# Designing a minibinder for a Staphylococcus acetyltransferase

The target is a GNAT family acetyltransferase from Staphylococcus.

Target sequence: MHFKKATIEDVAIIHKLMMDAFAEYANVKVPSTALLEKEDDIRKSFLHHKEEAIIAYDADKPVGMLRFKINNQALSFHRVSIDSKVQGRGIGKQLLNYLEYHSYQNGITELVCKVRMNVTKNMKFYSDLGYVISDKKILTKPNNQLLELATMTKLLN

Starting binder sequence: NPNMTLEEQQQELDKVFDYLKDKINKGKFTEAESLKKLGEGFDVLYAEAKKSLTEAELKEFRSDFESGKRLIMALFDGNN

Every structure and outcome here comes from computation, with nothing measured in the lab.

1. The binder's Asn79, in a loop, only grazes the target's Phe22, Arg79 and Lys114. Would N79D be a gain or a loss for binding? Neither, according to the prediction. Asp79 rests against the target's Phe22 and hydrogen bonds to its Ser32, but these contacts bring no clear advantage, so the starting design stays.

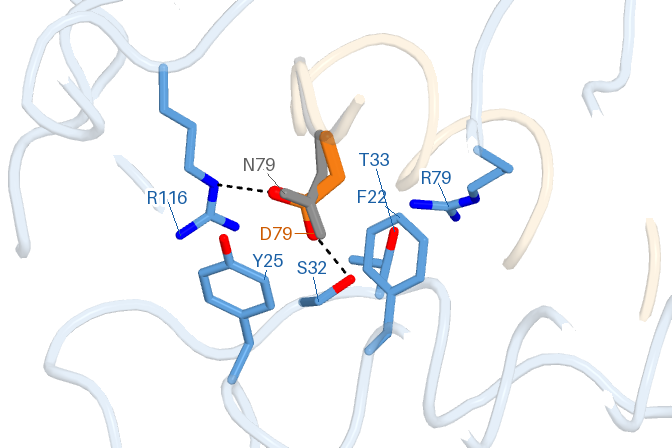
N79D, with the old side chain in gray, the new one in orange, and target residues including Phe22, Ser32 and Arg79 in blue. Here and below, any dashes link polar atoms that lie close in one sampled model; some don't hold up in repeat predictions, and the text doesn't count them.

2. The binder's loop residue Gly78 makes only light contact with the target's Lys114, Arg116 and Leu149. Should we worry that G78L might harm binding? Yes, binding is predicted to worsen. Leu78 lies against the target's His78 and Arg79, while binder Phe76 loses its backbone hydrogen bond to target Lys141. Making room for a side chain may shift the loop, and Gly78 is kept.

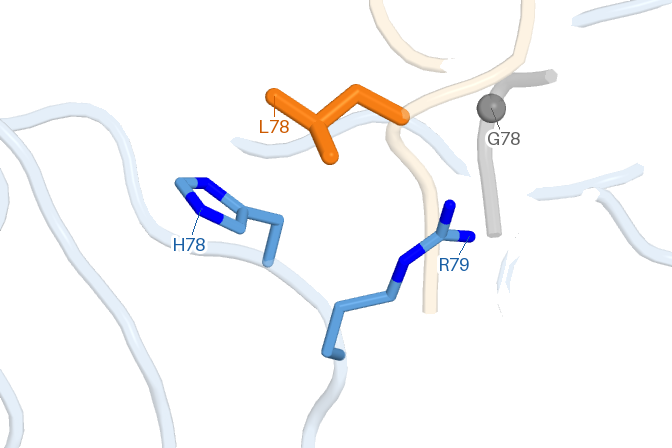
G78L near target His78 and Arg79, with the old binder laid onto the new pose.

3. In the same loop, binder Asp77 hydrogen bonds to the target's Thr33 and forms salt bridges with its Arg79 and Arg116. Does D77Y disrupt association with the target? Yes, the modelled association suffers badly. Tyr77 touches the target's Val30, Thr33 and Lys141, but the salt bridges and the hydrogen bonds to Thr33 are gone. A neutral ring apparently cannot stand in for the carboxylate.

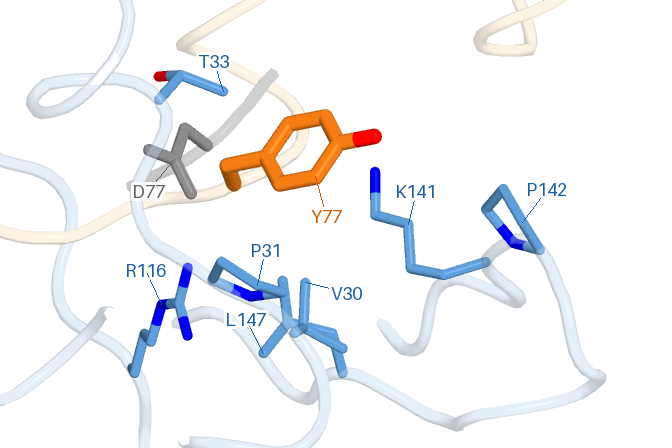
D77Y among target Val30, Thr33, Arg116 and Lys141.

4. D77M puts a flexible, nonpolar side chain in place of that same aspartate, the partner of target Thr33, Arg79 and Arg116. Is this mutant likely to gain or lose affinity? It is predicted to lose a great deal. No reliable bound structure emerges, so the new contacts are unknown. As with tyrosine, the missing negative charge is a plausible cause, and Asp77 stays.

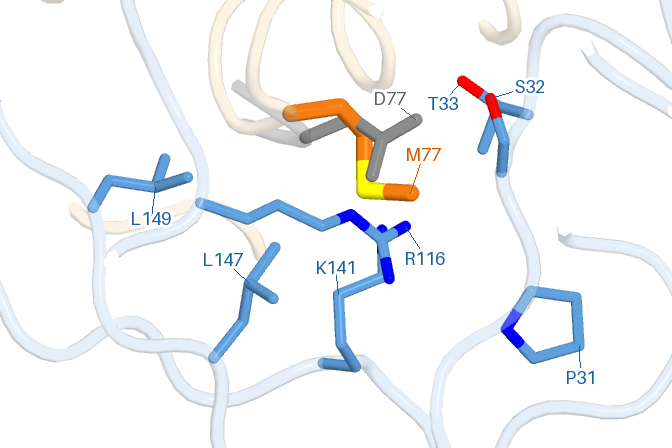
D77M with target Ser32, Thr33, Arg116 and Lys141.

5. Glu31, on the binder's second helix, forms a salt bridge with target Lys141. Compared with the best design so far, does E31W improve binding? No, predicted binding declines sharply. The mutant cannot be placed on the target with confidence. Tryptophan has no charge to pair with lysine, which may explain the drop, though its bulk could also matter.

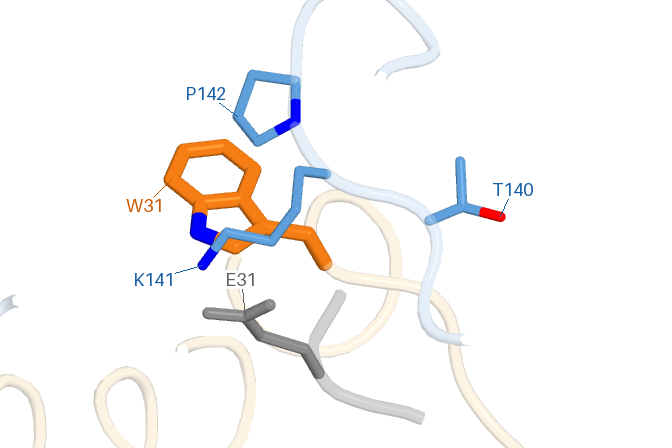
E31W beside target Thr140, Lys141 and Pro142.

6. G78Y puts an aromatic ring at binder Gly78, which just brushes target Lys114, Arg116 and Leu149. Does this make a weaker binder? Yes, it is predicted to be weaker. Like leucine, Tyr78 leans on target His78 and Arg79, and the backbone hydrogen bond between binder Phe76 and target Lys141 again disappears. The loop probably benefits from glycine's small size or backbone freedom. The starting design remains the best so far.

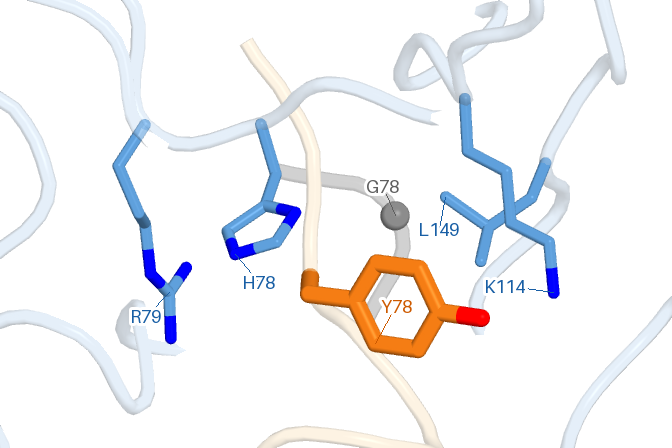
G78Y with target His78, Arg79, Lys114 and Leu149.

7. Arg70, on the binder's third helix, forms a salt bridge with target Asp41 and lies against target Leu36 and the positively charged Lys38. Would R70L be a gain or a loss? A predicted gain, and it is carried forward. Leu70 nestles against target Leu36, Glu37 and Asp41, while binder Glu60 gains a salt bridge to target Lys44. Better packing and relief from charge repulsion seem to outweigh the lost pairing with Asp41.

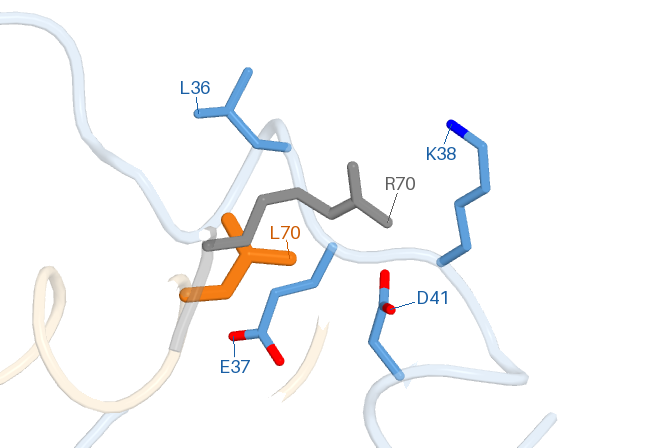
R70L beside target Leu36, Glu37, Lys38 and Asp41.

8. Binder Glu60, also on the third helix, now pairs with target Lys44. Is there reason to fear that E60R will hurt binding? Yes, binding is expected to worsen. Arg60 loses the salt bridge and scarcely reaches target His48. An acid probably suits the neighboring lysine better, so Glu60 is retained.

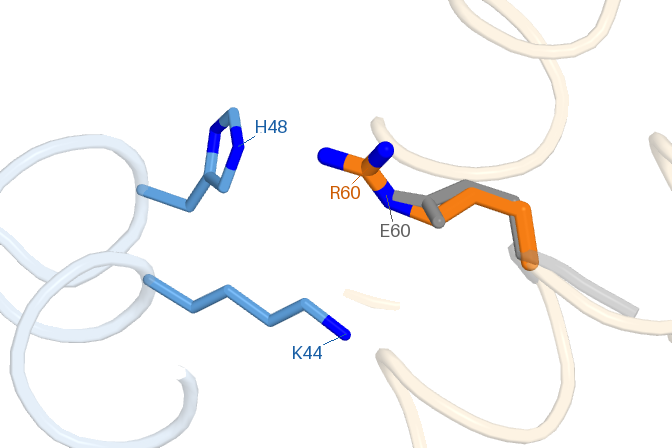
E60R near target Lys44 and His48.

9. Binder Leu70 sits against target Leu36, Glu37 and Asp41. Does L70M disrupt the association? No, the computed association is about the same. Met70 touches the same residues, suggesting that either nonpolar side chain can fill this spot. With no clear gain, leucine stays.

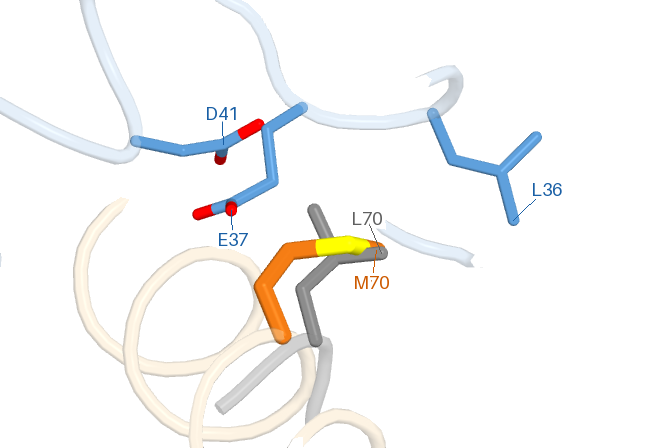
L70M with target Leu36, Glu37 and Asp41.

10. Met73, on the binder's third helix, rests on target Thr33. Is the M73I mutant likely to gain or lose affinity? The prediction is a loss, so Met73 stays. Ile73 still touches Thr33, but binder Leu70 loses contact with target Leu36 and Glu37. The shorter, branched side chain may change how the helix settles against the target.

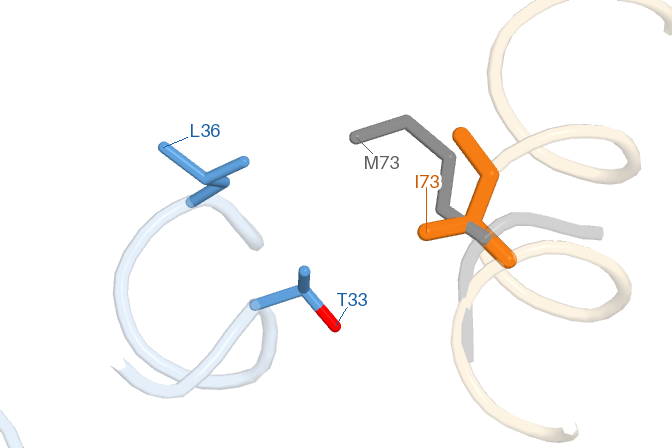
M73I beside target Thr33 and Leu36.

11. Binder Phe76, at the end of the third helix, lies against target Leu139 and makes a backbone hydrogen bond to target Lys141. Does F76E bind better than the best design so far? No, predicted binding declines. Glu76 keeps both contacts and adds a salt bridge to target Lys137, so the contacts alone do not explain the result. Perhaps a ring covers the nonpolar leucine better than a charged group can.

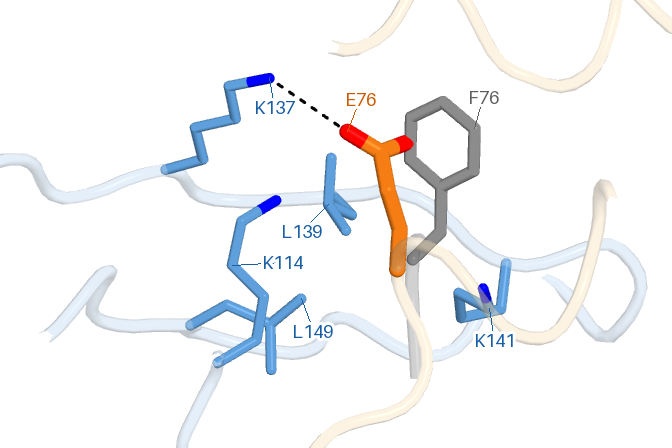
F76E among target Lys137, Leu139 and Lys141.

12. L70N puts a polar amide where binder Leu70 meets target Leu36, Glu37 and Asp41. Might this replacement make a weaker binder? Yes, a much weaker one in the prediction. Asn70 hardly reaches Glu37 and Asp41 and no longer touches Leu36. Since leucine and methionine fare alike, this position seems to need a nonpolar side chain with enough reach. Leu70 is kept.

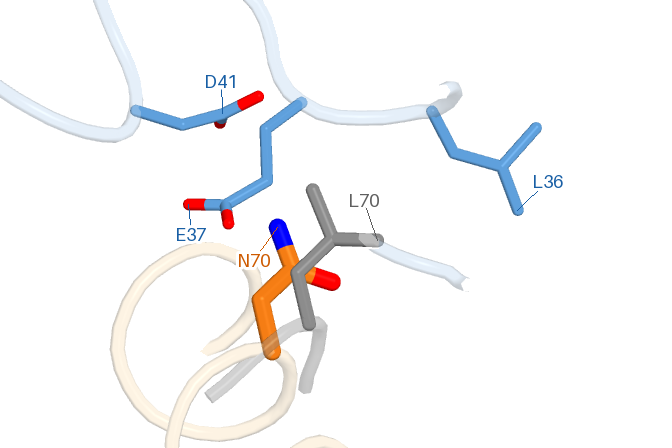
L70N with target Leu36, Glu37 and Asp41.

13. Lys21, on the binder's first helix, sits close to another positive charge, target Lys69. Would K21E be a gain or a loss for binding? A computed gain, and it joins R70L in the best design so far. Glu21 forms a salt bridge with Lys69, as does binder Asp18. Turning repulsion into attraction is the likely reason.

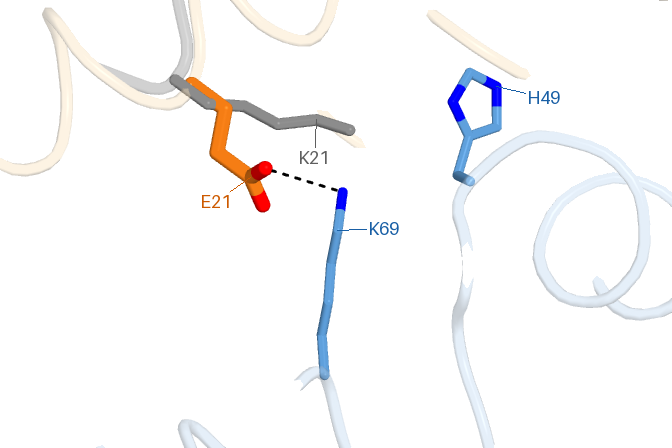
K21E near target His49 and Lys69.

14. E31R reverses the charge of binder Glu31, the salt bridge partner of target Lys141. Should we be worried about binding? Yes, it is predicted to worsen greatly. Arg31 touches target Leu139 but puts a positive charge beside Lys141, and contacts shift elsewhere across the interface. Together with the tryptophan mutant, this suggests that the acid itself matters, and Glu31 stays.

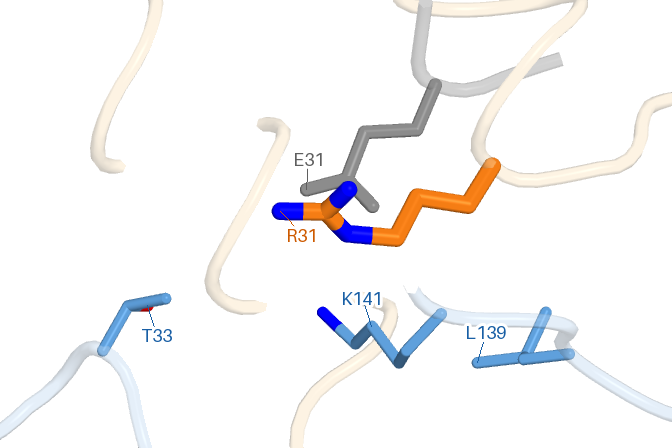
E31R with target Thr33, Leu139 and Lys141.

15. Asn25, on the binder's first helix, makes only glancing contact with target Lys114. Does N25E disrupt association? No, the modelled association is essentially unaffected. Glu25 finds no lasting partner on the target, which may be why the added charge does so little. The replacement is not kept.

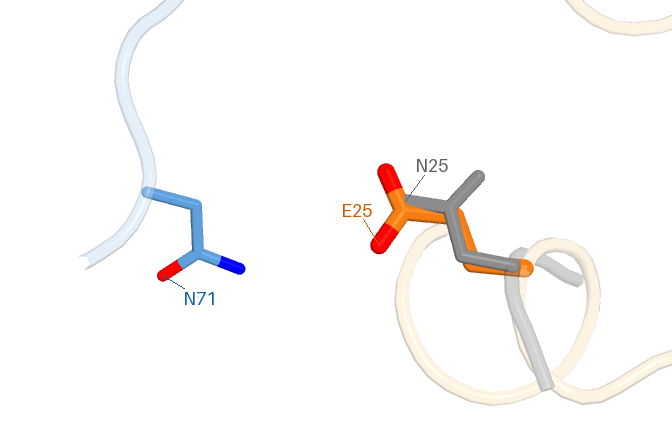
N25E with target Asn71.

16. Asp14, on the binder's first helix, lies against target His48. Is the D14V mutant likely to gain or lose affinity? It is predicted to gain, and the replacement is kept. Val14 contacts both His48 and His49 of the target. A compact nonpolar side chain probably fits against these rings better than a carboxylate, which is costly to shield from water.

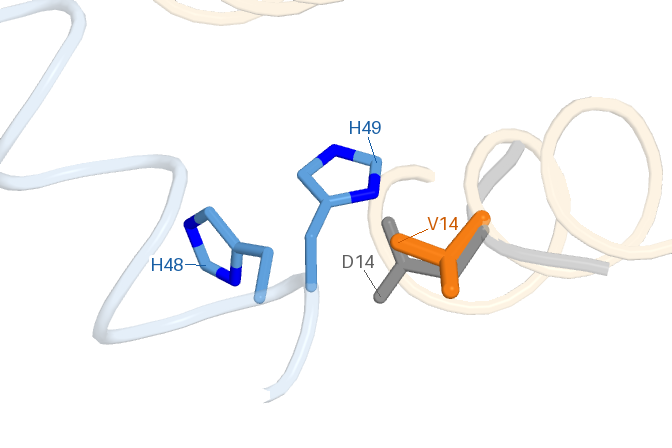
D14V beside target His48 and His49.

The best design overall carries D14V, K21E and R70L. It ranks far above the start in predicted binding, and its interface is modelled with confidence.

Final binder sequence: NPNMTLEEQQQELVKVFDYLEDKINKGKFTEAESLKKLGEGFDVLYAEAKKSLTEAELKEFRSDFESGKLLIMALFDGNN

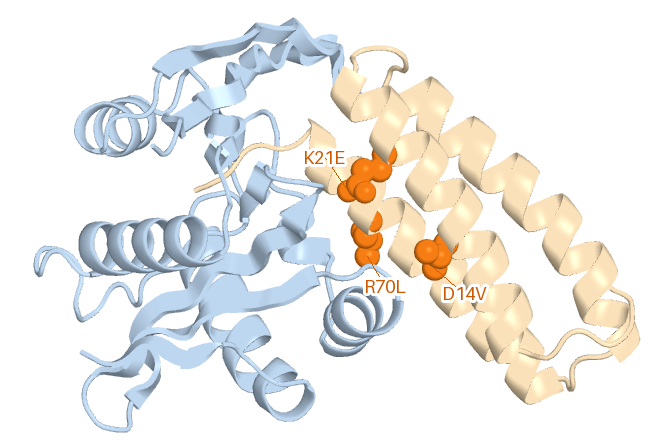
The final complex, with the target in pale blue, the binder in pale orange, and the side chains that differ from the start as orange spheres.

What does this target want from a binder? The predictions favor acids facing its lysines and arginines. Binder Asp77 pairs with target Arg79 and Arg116, and binder Glu31 with target Lys141, and every replacement tried at either position carries a large predicted cost. Glutamate is also favored at binder positions 21 and 60, opposite target Lys69 and Lys44 respectively.

Alongside those charges, the predictions favor nonpolar packing: valine at binder position 14 against target His48 and His49, leucine or methionine at 70 against target Leu36, methionine at 73 against target Thr33, and phenylalanine at 76 against target Leu139. Glycine is preferred at binder position 78, while the acids tried at 25 and 79 make little difference.

The predictions argue against positive charges beside the target's lysines, bulky side chains at binder position 78, a short polar one at 70 and isoleucine at 73. They also discourage trading the binder's Phe76 ring for an acid, even one that makes a new salt bridge.